# Design review: a nanobody against holo-[acyl-carrier-protein] synthase

The nanobody covers a helical surface and an adjoining loop on holo-[acyl-carrier-protein] synthase from Alkaliphilus metalliredigens. The helices present hydrophobic side chains among arginines and lysines, while the loop exposes backbone groups.

Target sequence: MIKGIGIDIIEIERIARALEKNPRFKERLFTLEENRGFIEKGGHPASIAGVFAAKEAVVKALGTGISNMKWKDIEVLKDSAGKPYIKLHNNALEIAYSKNINEIFISISHSKENAVAQAIAT

Starting nanobody: ELQLVESGGGLVQAGGSLTVSCAASGFDLEDYYMHWSRQAPGKERELVATIDVFDDIGYADTVKGRFTISRDNAKNTLYLQMNSLKPEDTAMYYCARSWFPGSEYKYWGQGTQVTVSG

This is the structural model for those sequences.
């Protein structure tokens, strides 16, 4: 049964500008494993924007704005087939437990200008 | 413990300038969607200025060109520089934190009063 749903859209150019303007942007918001994945895919802003949108979609699916979650507490990883999946840590994991959320499914897509992600918490 | 503490309000004459500040503790304000809102007596609270995790800034039309939002990450403090103040800018000014624009789940400070005379 669905316990939450979230969707997010982000302009890829906003990510590109953030990367140029703020060299620690990737370091602050993404885990080492996420950043390693970006490098393997050529560092394209579209890929980074997709992961950011997925994190935002997960926050919306958890239904919280008051919690003290950190961006790295929502980790977007890829399985051996390249399919994205979510791993929760720390406060994000505790929120999921308190809401009886066992699994969060995501999907990520992008066009030339925008990245979109959807999250479904079950 | 999360805290937002506004300060710097006061009485200022029309056409004058004032800077209000918001000290954050218990979290790093650069990781959140931060904003200033204001509430005049008998009116609803209205959004004044925003800054997000990308450092993208937004302003209400009524303050555009006169107000400047900024952030000092080292001091964990949010600022609102207000120039060319008008009597209609008189309000209680609040800083707030949320995860994303339009969230109903905002964390608010206590507010600081700005009064513009003349």
């Amino acid at each position: 049964m669905i316990k939450g749903i979230g969707i997010d859209i982000i302009e890829i150019e906003r990510i590109a500008r953030a990367l140029e303007k703020n060299p620690r942007f990737k370091e602050r918001l993404f885990t080492l494993e996420e950043n390693r994945g970006f490098i393997e895919k050529g560092g394209h802003p579209a890929s980074i924007a997709g992961v950011f949108a997925a994190k935002e979609a997960v926050v919306k699916a958890l239904g919280t704005g008051i919690s003290n979650m950190k961006w790295k507490d929502i980790e977007v990883l890829k399985d051996s087939a390249g399919k994205p999946y979510i791993k929760l840590h720390n406060n994000a994991l505790e929120i999921a437990y308190s809401k009886n959320i066992n699994e969060i499914f995501i999907s990520i897509s992008h066009s030339k200008e925008n990245a979109v992600a959807q999250a479904i918490a079950t | 413990e999360l805290q937002l503490v506004e300060s710097g309000g006061g009485l200022v004459q029309a056409g004058g300038s004032l800077t209000v500040s918001c000290a954050a503790s218990g979290f790093d304000l650069e990781d959140y969607y931060m904003h200033w809102s204001r509430q005049a007596p008998g009116k609803e609270r209205e959004l004044v200025a925003t800054i997000d995790v990308f450092d993208d800034i937004g302003y209400a039309d009524t303050v555009k060109g006169r107000f400047t939002i900024s952030r000092d990450n080292a001091k964990n403090t949010l600022y609102l520089q207000m120039n060319s103040l008008k009597p209609e800018d008189t309000a209680m000014y609040y800083c707030a934190r949320s995860w994303f624009p339009g969230s109903e789940y905002k964390y608010w400070g206590q507010g600081t009063q700005v009064t513009v005379s003349g």

Structures and outcomes alike are computed predictions, not laboratory measurements. Numbering is sequential along each chain rather than by an antibody scheme. Each candidate is built on and compared with the working design, the best so far.

## Candidate 1

E30A and D52S replace residues forming salt bridges with target R28 and R14, respectively, and Y32N replaces a tyrosine hydrogen-bonded to the target M69 backbone. The variant's predicted affinity decreases. A30 still contacts target R28, but N32 has no steady partner and S52 only grazes target R14. The lost polar contacts may share the blame.

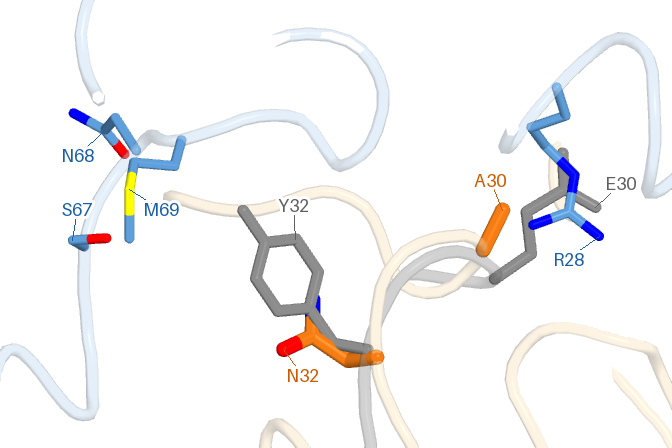
E30A and Y32N near target R28 and M69, with old side chains gray, new ones orange and target residues blue. Dashes in these pictures mark polar contacts in a single prediction; the description keeps to bonds found in a majority of the models.

## Candidate 2

F54L alters a ring lying against target I10, R14, I15, A18, F25 and F52; D55E, a marginal contact; and W99I, a ring against target V59, G65, M69 and W71. Predicted binding is on par with the working design's, and nothing is kept. L54 retains most contacts, suggesting that an aliphatic group can serve there, while I99 reaches only target V59.

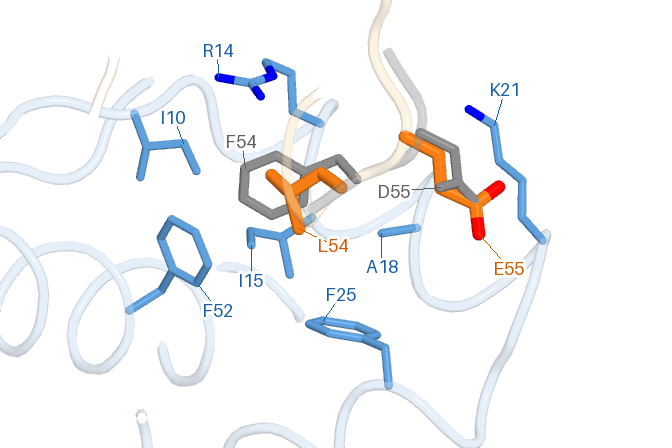
F54L and D55E near target I15, K21, F25 and F52.

## Candidate 3

F54W enlarges the ring in the hydrophobic patch around target F25. Modelled binding remains comparable, so F54 stays. W54 rests against target I15, A18 and F52, and its extra bulk apparently adds nothing.

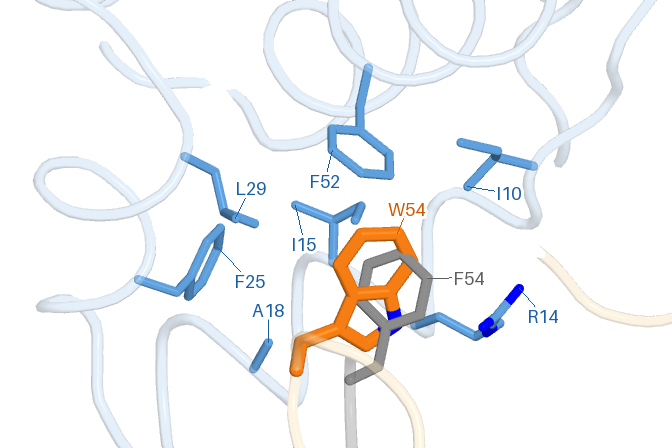
F54W near target I15, A18 and F52.

## Candidate 4

W99Y replaces the tryptophan lying against target V59, G65, M69 and W71. Its predicted effect is to boost binding, and it enters the working design. Y99 keeps most of that packing and hydrogen-bonds to target S67 and the M69 backbone. A ring tipped with a hydroxyl probably suits this spot, where hydrophobic side chains meet polar loop groups.

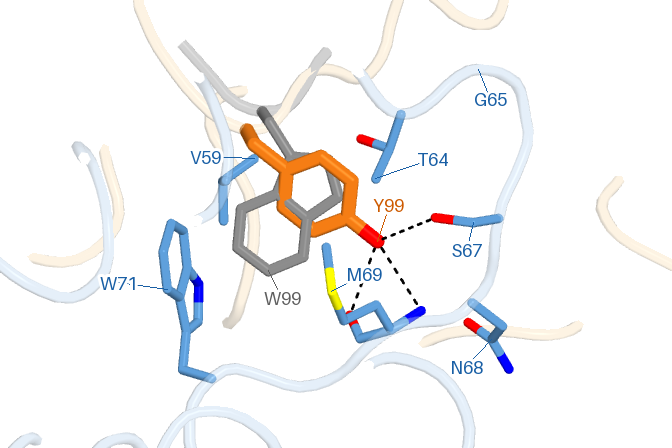
W99Y near target V59, S67, M69 and W71.

## Candidate 5

Y99T shortens the side chain bonded to target S67 and M69. The nanobody is then predicted to bind more weakly. T99 only brushes the site, suggesting that a hydroxyl needs the ring's reach and packing to be useful.

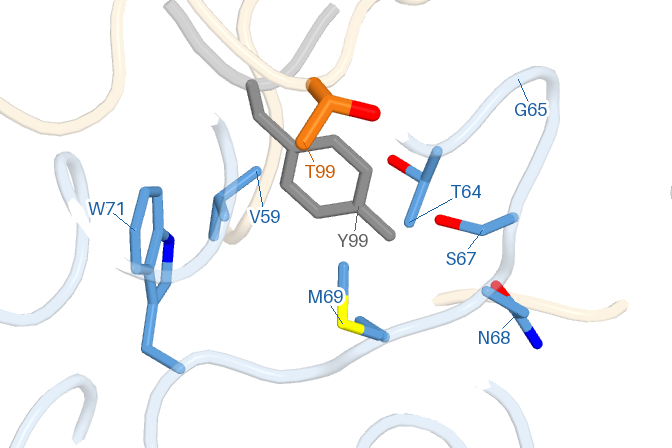
Y99T near target V59, S67 and W71.

## Candidate 6

V53P alters a contact with target R28, L29 and F52; F100Y, one with target V59 and K60; and Y105N, one with target G63 through G65. The modelled interface binds better, and all three are carried forward. P53 and N105 touch less than their predecessors, while Y100 keeps the same partners. Elsewhere, binder D31 gains packing against target L29, and binder Y99 against target G65. The loops may seat better, though no single replacement can be credited.

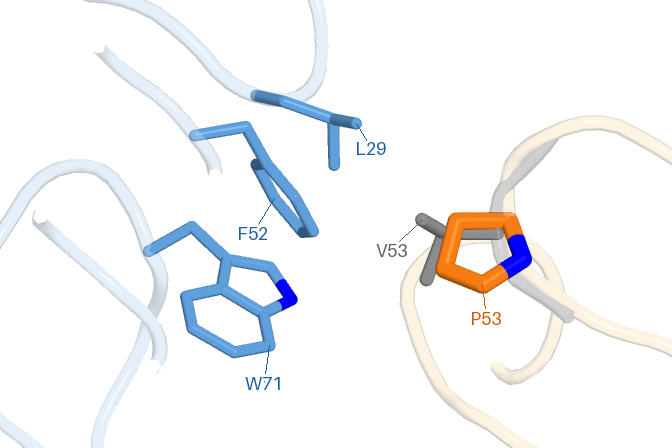
V53P near target L29, F52 and W71.

## Candidate 7

Y32V, Y33F and Y107A replace tyrosines that respectively bond to the target M69 backbone, bond to target R14 and E56, and graze target I66. Predicted affinity decreases sharply. No reliable bound structure emerges, so blaming the missing hydroxyls is conjecture.

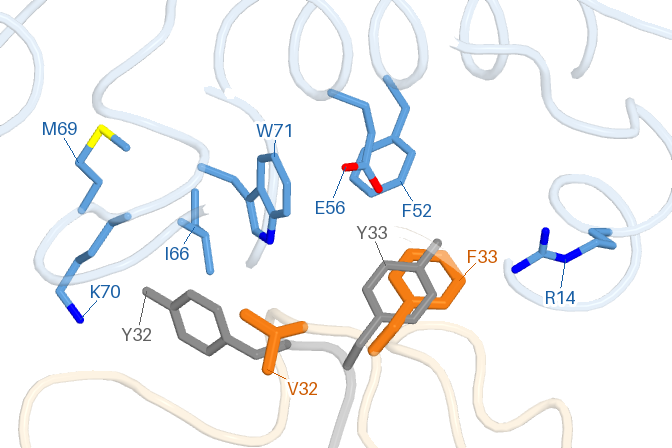
Y32V and Y33F with target R14, E56 and M69.

## Candidate 8

E30G removes an acid paired with target R28, Y99W replaces the tyrosine bonded to target S67 and M69, and P101I alters a residue without steady contacts. Computed binding is far worse than the working design's. G30 keeps only a backbone bond, I101 stays free, and W99 bonds to the target G65 backbone instead. Losing the tyrosine's bonds plausibly contributes.

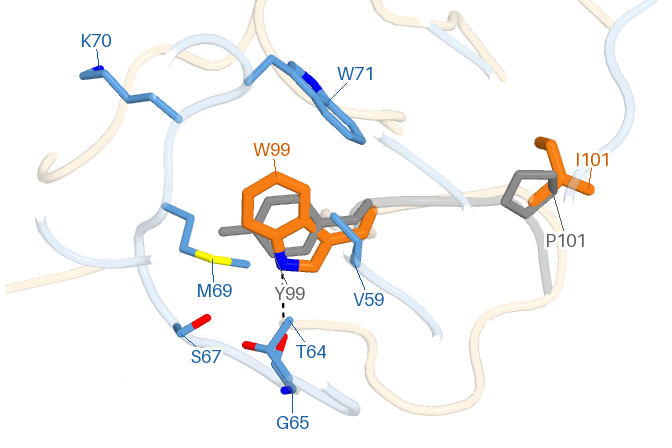
Y99W and P101I near target G65, S67 and M69.

## Candidate 9

D31Y replaces an acid paired with target R28, P53M a proline against target L29, and F54Y the ring in the hydrophobic patch. Predicted binding deteriorates. The nanobody shifts: Y31 and M53 both meet target F25, Y54 packs only against target R14 and I15, and binder E30 leaves target R28. The new packing apparently fails to repay the lost salt bridges.

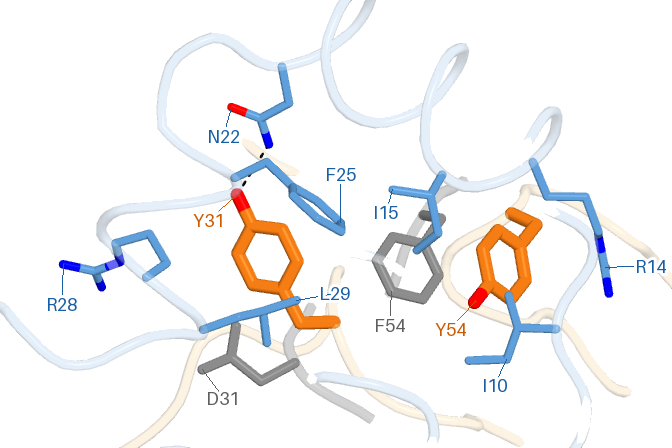
F54Y and D31Y near target R14, I15, F25 and R28.

## Candidate 10

D31T alone replaces the aspartate that pairs with target R28 and contacts target L29 and W71. Its computed effect is to reduce binding greatly. T31 touches all three but cannot form the salt bridge, which points to charge as the important property.

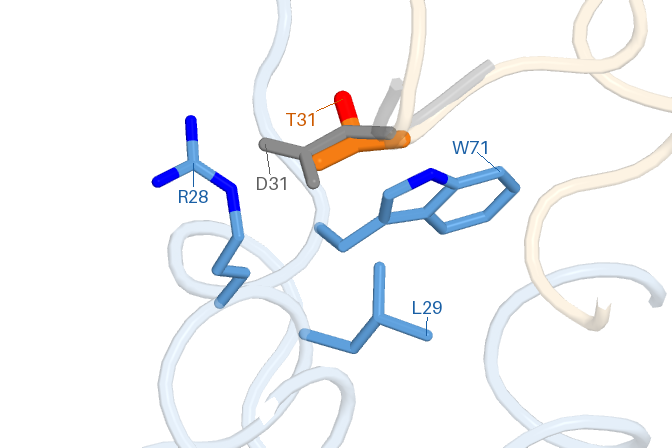
D31T near target R28, L29 and W71.

## Candidate 11

Y99R replaces the ring that packs against target V59, G65, M69 and W71 and bonds to the loop. The nanobody is then expected to bind far more weakly. R99 retains only target V59 and G65, with no hydrogen bonds. A flexible cation seems a poor match for this partly hydrophobic site.

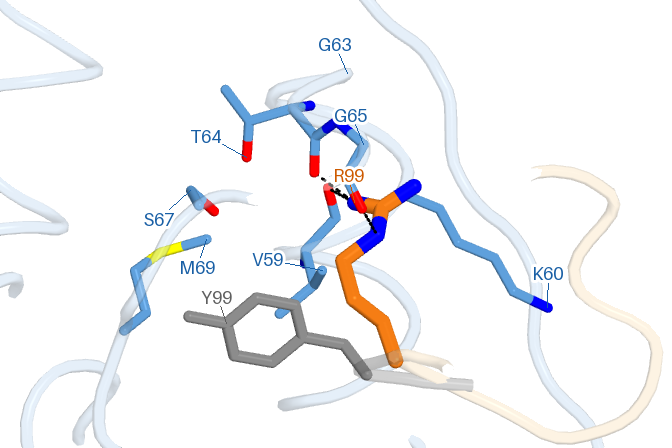
Y99R near target V59, G65, S67 and M69.

## Candidate 12

L29I and P101E alter binder residues without steady contacts, while E30L replaces an acid paired with target R28. The modelled interface binds better, and all three join the working design. L30 keeps the packing and backbone bond to target R28 without the salt bridge, I29 and E101 stay free, and binder Y33 gains packing against target E56. These contacts do not clearly explain the gain.

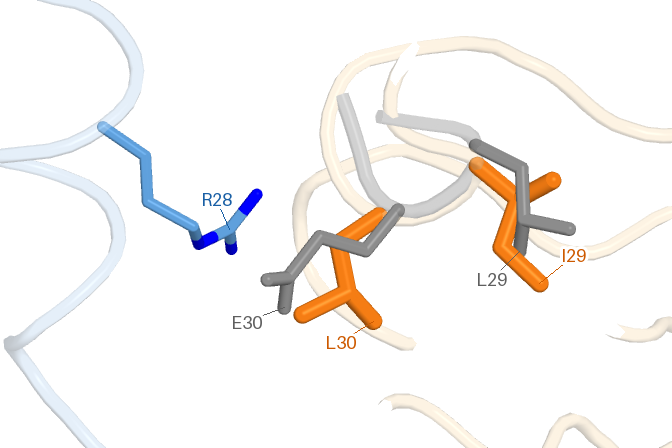
E30L and L29I near target R28.

## Candidate 13

P53V, Y99W and Y100F restore starting residues at positions facing target L29, the loop around target S67, and target K60, respectively. Predicted affinity decreases steeply. V53 and F100 preserve their positions' contacts, but W99 forms no hydrogen bonds and binder Y33 loses target E56. Those losses are the likeliest cause.

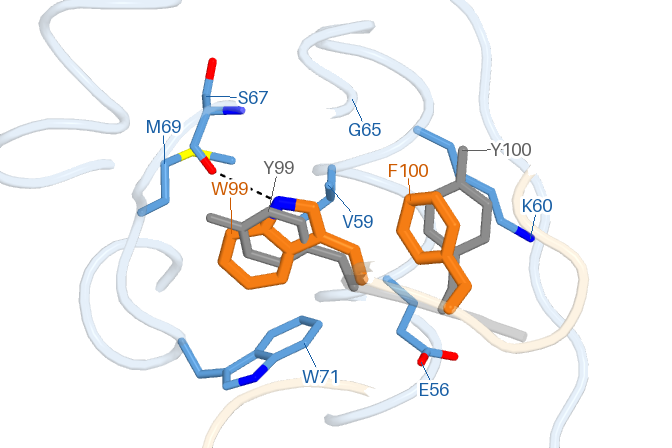
Y99W and Y100F near target E56, K60, S67 and M69.

## Candidate 14

L30E alters a contact with target R28, D55G a backbone bond to target K21, and Y99W the bonds to target S67 and M69. Predicted binding is much worse than the working design's. E30 regains its salt bridge, G55 only skims target K21, and W99 packs broadly but bonds only to the target T64 backbone. Broad packing seemingly cannot substitute for the tyrosine's bonds.

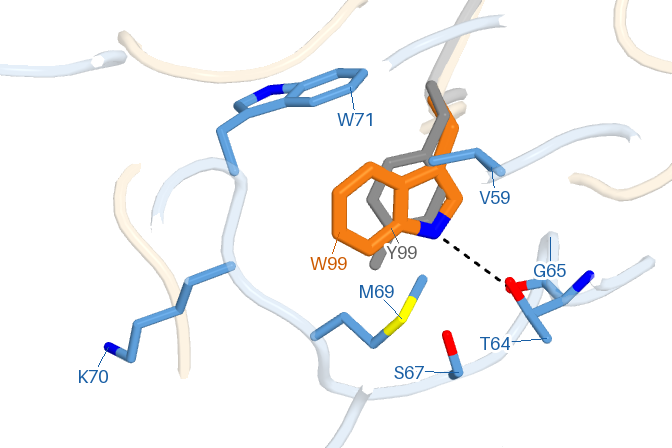
Y99W near target T64, S67, M69 and K70.

## Candidate 15

L30E again alters the contact with target R28, while Y32F and Y99W replace both tyrosines bonded to the target M69 backbone. Computed binding deteriorates. E30 pairs with target R28, F32 hardly reaches target M69, and W99 bonds to the target G65 backbone. Losing the tyrosine bonds probably hurts, though the contacts do not explain why the drop is smaller than in candidate 14.

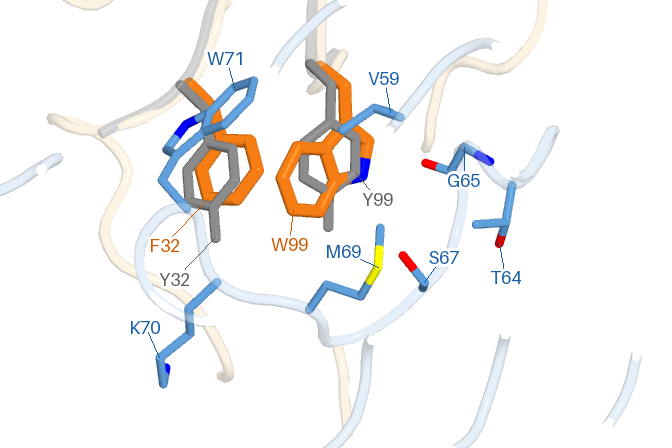
Y99W and Y32F near target G65, M69 and W71.

## Candidate 16

Y32V, R97L and Y99V replace side chains that hydrogen-bond to the target backbone at S67 and M69. Their predicted effect is to reduce binding severely. V32 grazes target I66, L97 has no lasting contact, and V99 lies against target G65 and I66. These aliphatic side chains cannot supply the bonds, which likely loosens the hold on the loop.

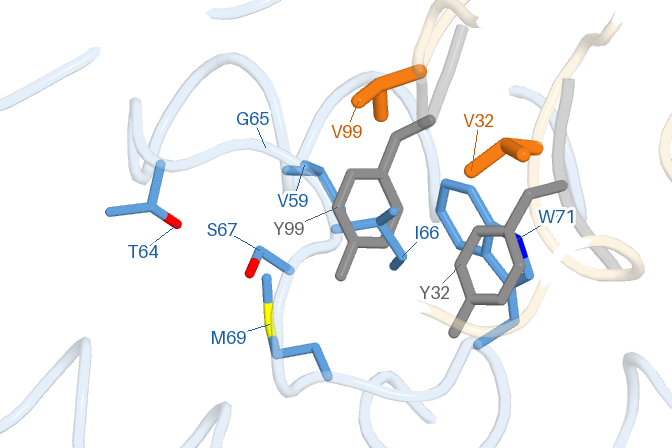
Y99V and Y32V near target G65, I66, S67 and M69.

## Candidate 17

D31T again replaces the aspartate paired with target R28, now with leucine at binder position 30. The nanobody is predicted to bind far more weakly. T31 keeps its packing without the salt bridge, and binder L30 and P53 lose their backbone bonds to target R28. The aspartate may hold that arginine in place for its other partners.

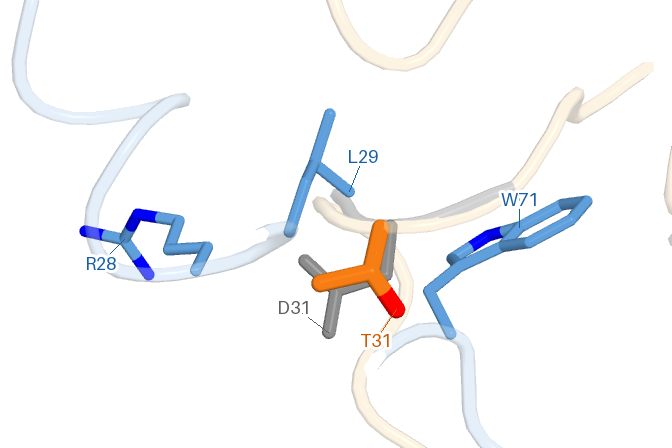
D31T near target R28, L29 and W71.

## Candidate 18

Y33W replaces the partner of target R14 and E56, R97G that of the target S67 backbone, and Y107F a faint contact with target I66. The modelled interface binds far worse. W33 packs against target F52 and E56 without hydrogen bonds, and neither G97 nor F107 holds a contact. Lost polar bonds are again a plausible cause.

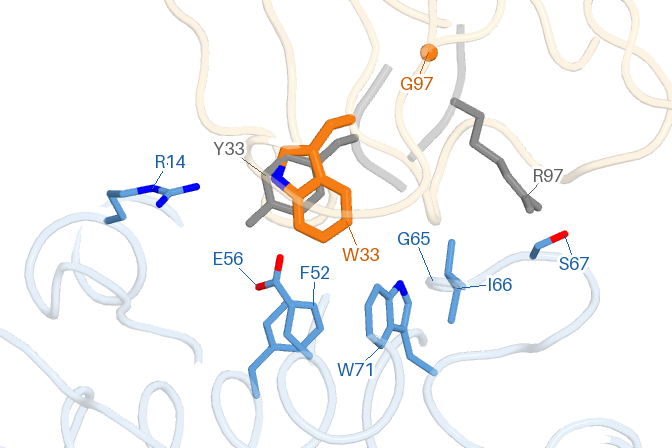
Y33W and R97G near target R14, F52, E56 and S67.

## Candidate 19

Y32F and Y99D replace the tyrosines bonded to the target loop, and Y33R the one bonded to target R14 and E56. Predicted affinity decreases greatly. F32 and D99 touch target I66 without bonding to the loop, while R33 sits close to target R14. Charge repulsion may compound the lost bonds.

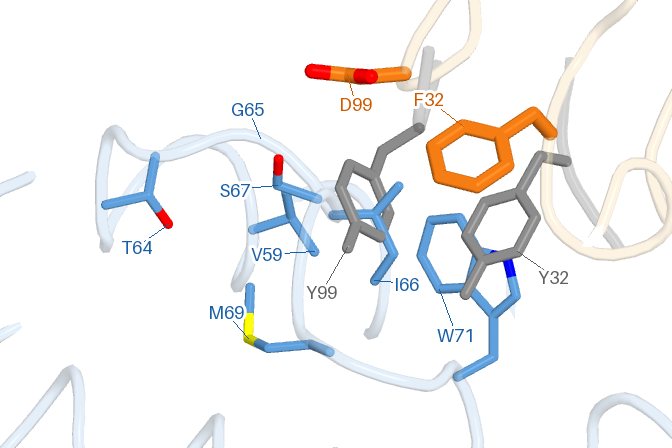
Y99D and Y32F near target G65, I66 and M69.

## The final design

Candidate 12 is the best overall and is predicted to bind far better than the start, with a confidently modelled interface. It carries L29I, E30L, V53P, W99Y, F100Y, P101E and Y105N.

Final sequence: ELQLVESGGGLVQAGGSLTVSCAASGFDILDYYMHWSRQAPGKERELVATIDPFDDIGYADTVKGRFTISRDNAKNTLYLQMNSLKPEDTAMYYCARSYYEGSENKYWGQGTQVTVSG

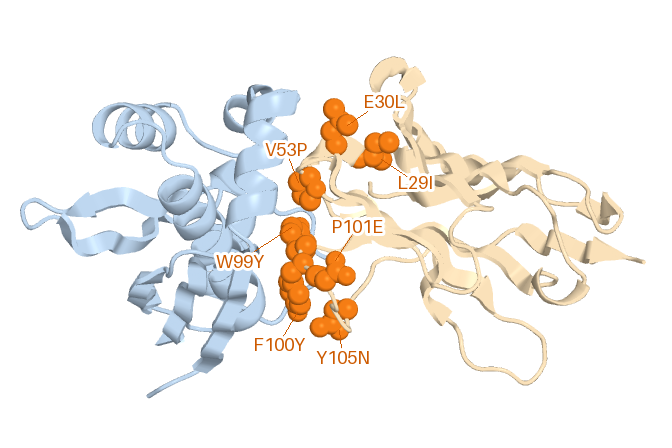
The final complex, with the target pale blue, the binder pale orange and side chains that differ from the start as orange spheres.

## What this target wants

The predictions most clearly favor tyrosine at binder position 99, combining hydrophobic packing with hydrogen bonds to target S67 and M69, and aspartate at binder position 31, pairing with target R28. Single replacements support both. Binder position 30, by contrast, can do without its charge.

Binder F54 covers the hydrophobic patch on the helices, where tryptophan, or leucine in combination, fares similarly. The predictions also favor keeping the hydrogen bonds of binder Y32, Y33 and R97, and retaining P53, Y100 and N105 as a set, although that evidence comes only from combined replacements.

They argue against neutralizing binder D31, putting tryptophan or a short or charged side chain at position 99, and stripping hydrogen-bond donors from the residues facing the target loop. More tentatively, they disfavor a positive charge beside target R14.